Mutating an antibody Fv against a putative DNA repair protein

The target was a putative DNA repair protein from Pseudobdellovibrio exovorus.

Target sequence: MSISPCASFYFLLLRHLFQKSNESFWVIYLDSALEFIAIQRMATGQPNFCLVKPQKIFKSALLLDAQALVLAHNHPSLNVQPTPADIRMTQQLIKKGHLLQLPILDHIIFTDKNYFSFKENNLI

Starting heavy and light chains, each numbered sequentially: VH: QVQLKESGPGLVAPSQSLSITCTVSGFSLTDYGVNWVRQPPEKGLEWLGMILSEGNTAYNSALKSRLSITKDNSKSQVFLKMNSLQTDDTARYYCAMENDSYELAYWGQGTLVTVSA VL: NIMMTQSPSSLAVSAGEKVTMSCKSSQSLYLALQGKNVLAWYQQKPGQSPKLLIYWASTRYSGVPDRFTGSGSGTDFTLTINSVQTEDLAVYYCHQSLFEPTFGGGTKLEIK

Computed backbone of the complex, before any changes:
Amino acid sequence: MSISPCASFYFLLLRHLFQKSNESFWVIYLDSALEFIAIQRMATGQPNFCLVKPQKIFKSALLLDAQALVLAHNHPSLNVQPTPADIRMTQQLIKKGHLLQLPILDHIIFTDKNYFSFKENNLI
Amino acid sequence: QVQLKESGPGLVAPSQSLSITCTVSGFSLTDYGVNWVRQPPEKGLEWLGMILSEGNTAYNSALKSRLSITKDNSKSQVFLKMNSLQTDDTARYYCAMENDSYELAYWGQGTLVTVSA
Amino acid sequence: NIMMTQSPSSLAVSAGEKVTMSCKSSQSLYLALQGKNVLAWYQQKPGQSPKLLIYWASTRYSGVPDRFTGSGSGTDFTLTINSVQTEDLAVYYCHQSLFEPTFGGGTKLEIK
Repeated sequence: MSISPCASFYFLLLRHLFQKSNESFWVIYLDSALEFIAIQRMATGQPNFCLVKPQKIFKSALLLDAQALVLAHNHPSLNVQPTPADIRMTQQLIKKGHLLQLPILDHIIFTDKNYFSFKENNLI
Repeated sequence: QVQLKESGPGLVAPSQSLSITCTVSGFSLTDYGVNWVRQPPEKGLEWLGMILSEGNTAYNSALKSRLSITKDNSKSQVFLKMNSLQTDDTARYYCAMENDSYELAYWGQGTLVTVSA
Repeated sequence: NIMMTQSPSSLAVSAGEKVTMSCKSSQSLYLALQGKNVLAWYQQKPGQSPKLLIYWASTRYSGVPDRFTGSGSGTDFTLTINSVQTEDLAVYYCHQSLFEPTFGGGTKLEIK
């Protein structure tokens, strides 16, 4: 029986990617056993602004033969609370993922020192 | 002058809980995370978990159901609790400060915990 | 979890000799976005706590003598001690913290 990773597991990887200057969006791609396949940066923007293209996310998922996704982005401000825009974007990506049978297991907003998990806070 | 020192019970009966206190000096728990690592006698090192400067925790996935790490920033103390101890939990328990590279730069001397009927 | 395999489990050399020990991980530790291998080496002398020697595969920690050299990338890593001193008697552990942290089983270095 496999142990499903929790938000802290993904944060241990993600904190290596923290950038103070720009907001970036990453996707962690998982296989059918929920084991790590890859992490990819999907967008980079200005502080507090980052445009995400769903087609890029799901194209990579199909090419990698991923079975599940974890979303992540950093907040240069050190405030890990999701914005209303973060929540809306996450809901839209979840809907699109369900249509493609690619569940989004969590969305993690992180800094080098802490994180916010949508799953831990009942937003997924 | 970063220092960490573990204080624990020494001897614990099987099925009981372990509580260890790590007292730190020379740095602030609001600036750096603290990790717990154990070493059974004559064996290697096993990471147990950590508490980040902002209070989030991470645990060894195989032990997560038995572990709790908390801290008191004002007392410069980090606490490890482990439930349902068995004899194979006998080990030297260390706390260690995580540096900016997320490596364990400073370690306490460790405290031996023996689980015996 | 990432399995870290060290070899040999022990070795003995004379002071002044060169020592090489191996660490292999079950997954790549190379973080391409940062250009770093998230692999460290720790030294544990008898009766002492571990000490950080090398991080990012090849960067010596402050105060570590330059006879200690780390190398390798991806899944294969090496610690080299170019001229072993008597105080280098220890067990050497590799460690990864890119994922849930794990240690290798250690390589025990003895001085003849």

Nothing here was measured; every structure and outcome came from a prediction model.

Round 1 introduced heavy Asp31Glu/Glu54Gly/Tyr102Lys. Per the model, these mutations probably boosted affinity, and the design became the running best. Heavy Tyr102, in CDR-H3, had rested against target Arg15 and His16 and hydrogen-bonded to the Arg15 backbone. Lysine kept both neighbors but bonded to the backbone of target Asp112 instead, adding a salt bridge to its side chain. Heavy positions 31 and 54 loosened their contact with target Lys113. The new charge pair was a plausible source of the gain, though it was not tested alone.

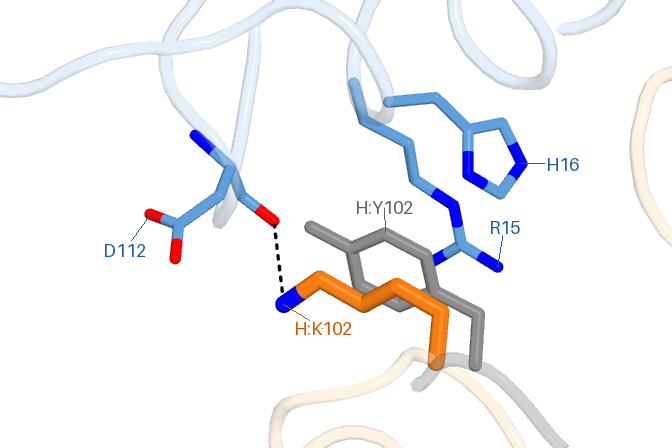
Heavy Tyr102Lys is shown with the old side chain gray, the new one orange, and target Arg15, His16 and Asp112 blue. Each close-up shows one of several predicted models, with close polar atoms joined by dashes; some don't hold up in repeat predictions, and the text doesn't count them.

Round 2 combined heavy Ser53Thr with light Val38Tyr. Predicted binding improved, and both mutations were carried forward. Heavy Ser53, in CDR-H2, had only grazed target Lys113, whereas threonine, with its extra methyl group, settled against it and hydrogen-bonded to its backbone. In CDR-L1, tyrosine met target His16 as valine had, and light Gln34 joined it there. A closer fit at either site could have helped.

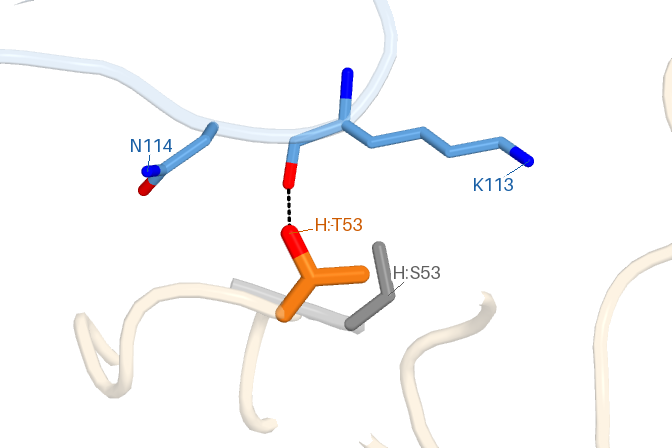
Heavy Ser53Thr is shown with target Lys113 and Asn114.

Round 3 tried light Leu33Gly/Ser97Asn. In silico, affinity was about the same, and the running best stood. Glycine gave up the leucine's contact with target Leu17. Light position 97, in CDR-L3, kept its hydrogen bond to target His16, presumably because that bond used the binder's backbone and could survive a change of side chain.

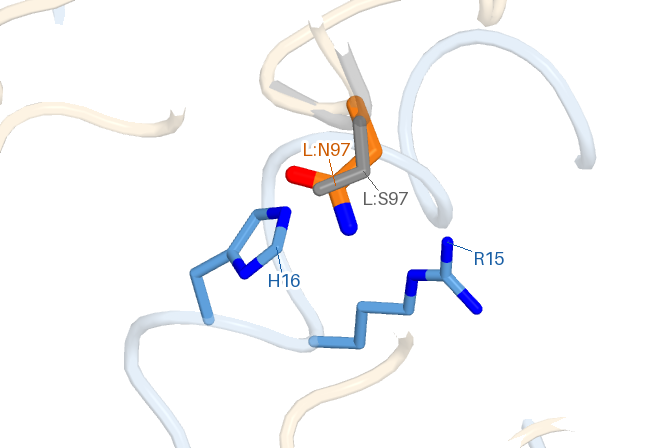
Light Ser97Asn is shown with target Arg15 and His16.

Round 4 tested heavy Tyr32Arg/Lys102Asp. According to the model, the pair probably lowered affinity, so it was dropped. Aspartate formed a salt bridge with target Arg15 but lost the lysine's bonds to target Asp112. In CDR-H1, arginine put a positive charge close to the positive target Lys113, where tyrosine had simply made contact. The new salt bridge apparently could not offset the repulsion and the lost bonds.

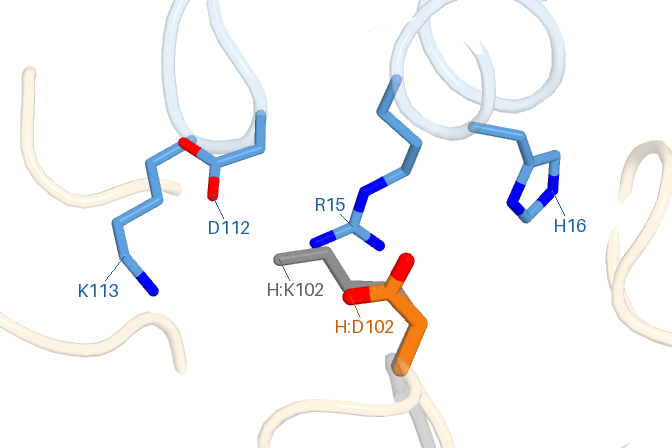
Heavy Lys102Asp is shown with target Arg15, His16, Asp112 and Lys113.

Round 5 joined heavy Ala58Gln to light Tyr38Val/Leu98Lys. Modelled binding deteriorated, and none was kept. Glutamine, in CDR-H2, reached farther than alanine, hydrogen-bonding to target Tyr115 and the Ser8 backbone. Light Val38 still touched target His16, and light Lys98 still touched target Leu13, but now with a charged side chain against a nonpolar one. That mismatch, or the loss of neighboring CDR-L1 contacts, may have outweighed the added bonds.

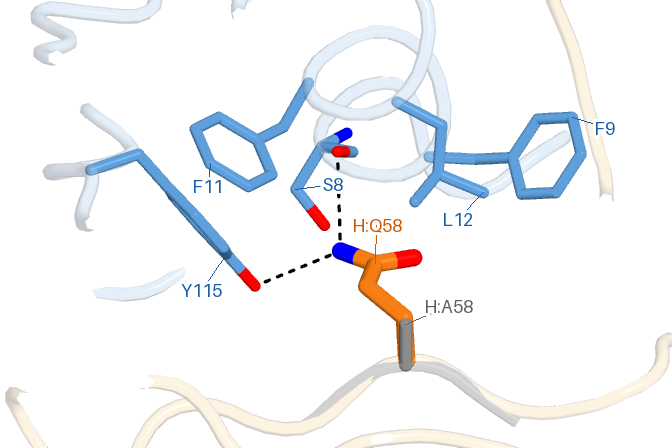
Heavy Ala58Gln is shown with target Ser8, Phe9, Phe11, Leu12 and Tyr115.

Round 6 paired heavy Lys102Gln with light Tyr38His. Computed affinity fell, leaving the running best unchanged. Glutamine stayed against target Arg15 but no longer engaged His16 or Asp112, and being neutral it could not form a salt bridge. Histidine preserved the tyrosine's contact with target His16. This again suggested a role for the lysine's charge, although the smaller light-chain ring may also have cost something.

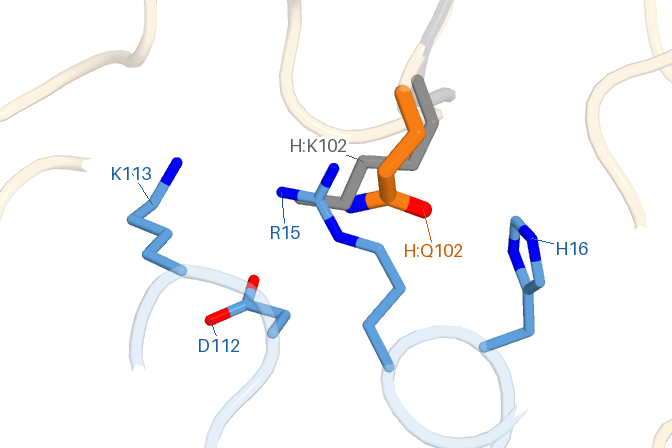
Heavy Lys102Gln is shown with target Arg15, His16, Asp112 and Lys113.

Round 7 brought in heavy Thr53Asp and light Gln34His/Phe99Trp. Per the model, they probably lowered affinity sharply, and they were discarded. Aspartate lost the threonine's hydrogen bond to the target Lys113 backbone. Histidine kept the glutamine's bond to the target His16 backbone but fitted less closely against that residue. Tryptophan added target Phe9 to the Leu13 and Phe36 that phenylalanine had touched. The lost bond or the bulkier ring might have hurt, but the contacts did not clearly explain so large a drop.

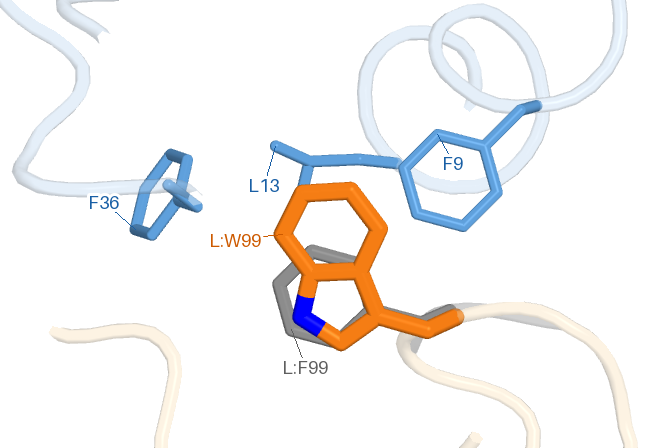
Light Phe99Trp is shown with target Phe9, Leu13 and Phe36.

Round 8 combined heavy Thr53Ser with light Leu31Phe/Leu98Asn. Predicted binding deteriorated greatly, and the running best held. Serine surrendered the threonine's hydrogen bond and close fit at target Lys113. Light position 31 switched from target Leu17 to Leu13, while light position 98 exchanged its nonpolar contact with Leu13 for a hydrogen bond between backbones. The damage could have come from either chain or both.

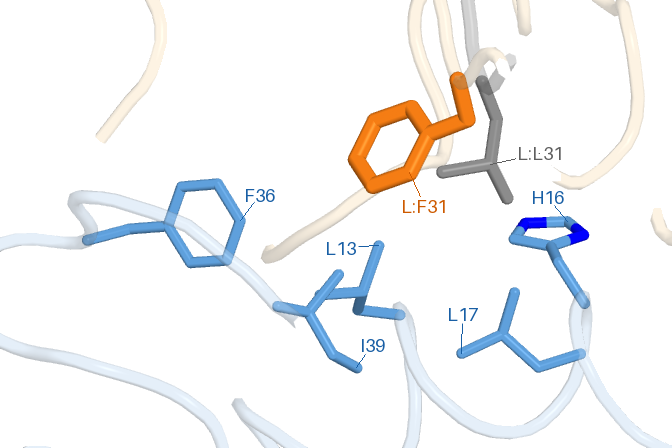
Light Leu31Phe is shown with target Leu13, His16, Leu17, Phe36 and Ile39.

Round 9 tried heavy Leu52Val with light Leu98Pro. In silico, affinity fell steeply, and neither was retained. The shorter valine, in CDR-H2, still touched target Phe11 but no longer reached Tyr115. Proline traded the leucine's side-chain contact with target Leu13 for a backbone hydrogen bond and leaned on target His16. Heavy Lys102 also lost its salt bridge to target Asp112 and sat near the like-charged Arg15, so part of the cost may have been indirect.

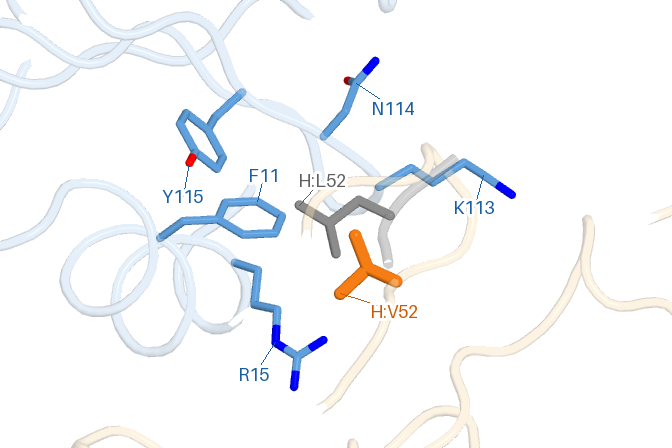
Heavy Leu52Val is shown with target Phe11, Arg15, Lys113, Asn114 and Tyr115.

Round 10 tested heavy Tyr32Gln/Leu52Ile. By the model's estimate, affinity probably changed little, and the running best remained. Glutamine only brushed target Lys113, where tyrosine had rested. Isoleucine kept the leucine's contacts with target Phe11 and Tyr115 and added Lys113 and Asn114. Either both mutations were tolerated or a gain and a loss cancelled.

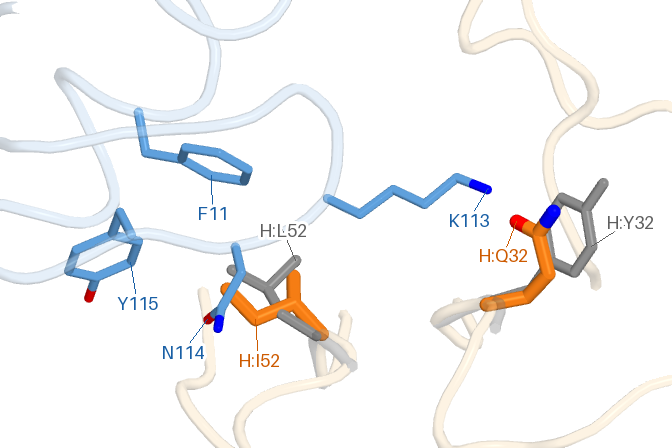
Heavy Tyr32Gln/Leu52Ile is shown with target Phe11, Lys113, Asn114 and Tyr115.

Round 11 paired heavy Gly33Val with light Phe99Leu. Modelled binding improved, and both entered the running best. Glycine, in CDR-H1, had made no lasting contact, whereas valine lay against target Lys113, displacing heavy Tyr32 in that role. Heavy Thr53 also gained a backbone-to-backbone hydrogen bond with Lys113. Light Leu99 kept the phenylalanine's contact with target Leu13 but let go of Phe36. Tighter packing around Lys113 was a reasonable explanation, though the two mutations were not separated.

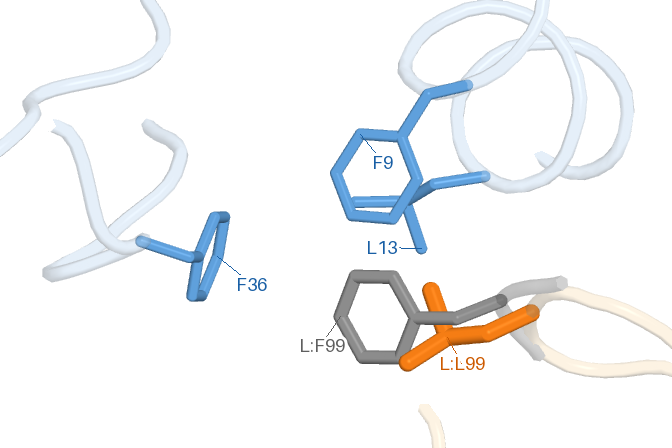
Light Phe99Leu is shown with target Phe9, Leu13 and Phe36.

Round 12 introduced heavy Lys102Tyr and light Leu98Ser. Computed affinity decreased, so both were set aside. Tyrosine touched target Arg15, His16 and Asp112 but offered Asp112 a hydrogen bond in place of a salt bridge. The small, polar serine only skimmed target Leu13, which leucine had met closely. Either the missing charge or the missing nonpolar surface could account for the decline.

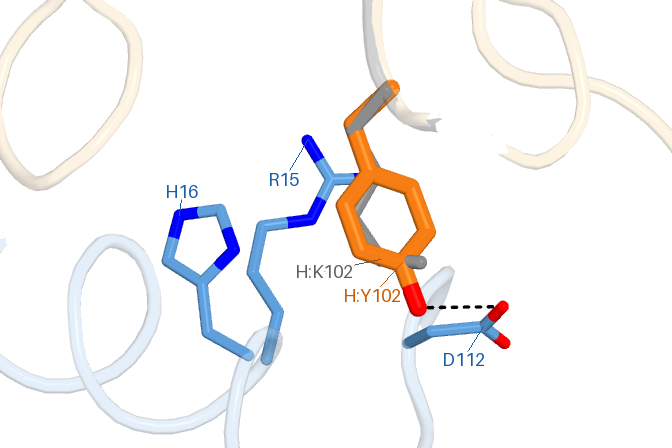
Heavy Lys102Tyr is shown with target Arg15, His16 and Asp112.

Round 13 joined heavy Leu52Tyr to light Leu31Lys. Per the model, affinity probably dropped a great deal, and the running best stayed. Tyrosine kept the leucine's contacts with target Phe11 and Tyr115 but lost Asn114. Light position 31 made only glancing contact before and after, yet light Gln34 lost its bond to the target His16 backbone and light Leu99 left target Leu13. The added bulk or charge may have shifted how the Fv sat.

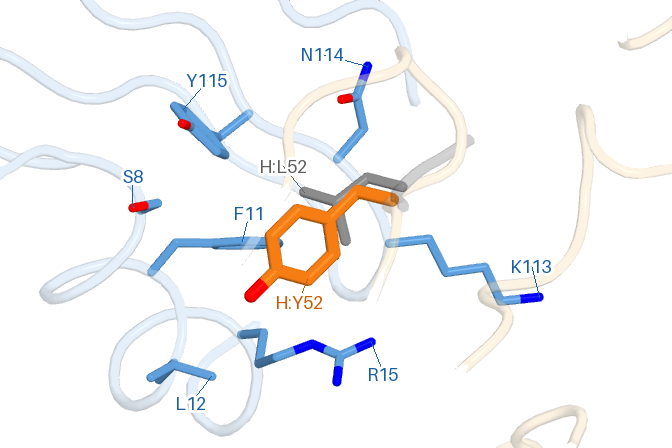
Heavy Leu52Tyr is shown with target Ser8, Phe11, Leu12, Arg15, Lys113, Asn114 and Tyr115.

Round 14 tried heavy Asn56Gly with light Tyr38Gly. Predicted binding deteriorated, and neither was adopted. Heavy Asn56 had lain against target Tyr115 and hydrogen-bonded to its backbone, and light Tyr38 had contacted target His16. Neither glycine held on to the target, and the salt bridge from heavy Lys102 to target Asp112 vanished too. Lost contacts, perhaps with floppier loops, were the likely cause.

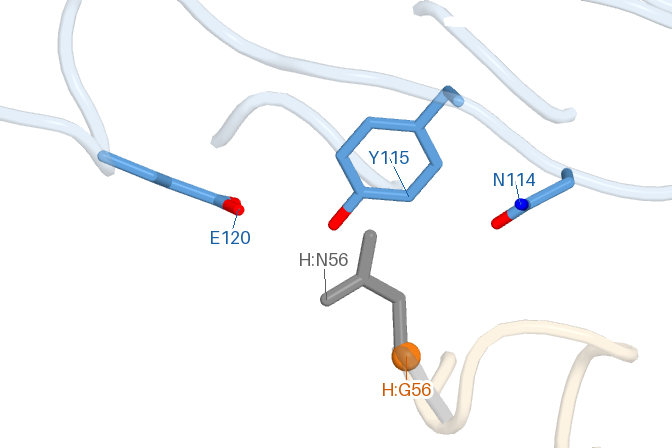
Heavy Asn56Gly is shown with target Asn114, Tyr115 and Glu120.

The best design overall came from round 11 and was predicted to bind far better than the start. It carried heavy Asp31Glu/Gly33Val/Ser53Thr/Glu54Gly/Tyr102Lys and light Val38Tyr/Phe99Leu, and its interface was modelled with confidence.

Final sequence: VH: QVQLKESGPGLVAPSQSLSITCTVSGFSLTEYVVNWVRQPPEKGLEWLGMILTGGNTAYNSALKSRLSITKDNSKSQVFLKMNSLQTDDTARYYCAMENDSKELAYWGQGTLVTVSA VL: NIMMTQSPSSLAVSAGEKVTMSCKSSQSLYLALQGKNYLAWYQQKPGQSPKLLIYWASTRYSGVPDRFTGSGSGTDFTLTINSVQTEDLAVYYCHQSLLEPTFGGGTKLEIK

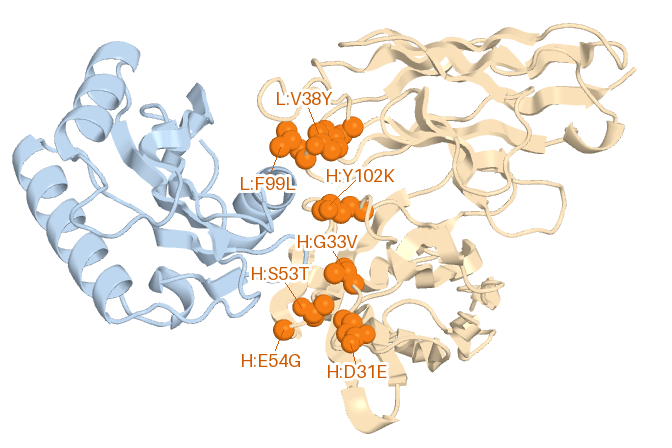
The final complex is shown with the target pale blue, the binder pale orange, and side chains that differ from the start as orange spheres.

Because mutations always came in groups, the preferences at single positions remain inferences. On the heavy chain, the predictions favored complementary charges: Lys102 against target Asp112, Glu98 against target Arg15, and Asp100 against target Lys113. They also favored compact, branched heavy Val33 and Thr53 beside target Lys113, hydrogen bonds from heavy Thr53 and Asn56 to the target backbone, and leucine or isoleucine at heavy 52 against target Phe11 and Tyr115.

On the light chain, the predictions favored Gln34 and Tyr38 around target His16, and nonpolar leucines at 98 and 99 against target Leu13. The changes to avoid, judging by the poorer predicted binders, were removing the positive charge at heavy 102, putting arginine at heavy 32 near target Lys113, shrinking or enlarging heavy 52, replacing light Leu31 or Leu98, placing tryptophan at light 99, and stripping heavy 56 and light 38 to glycine.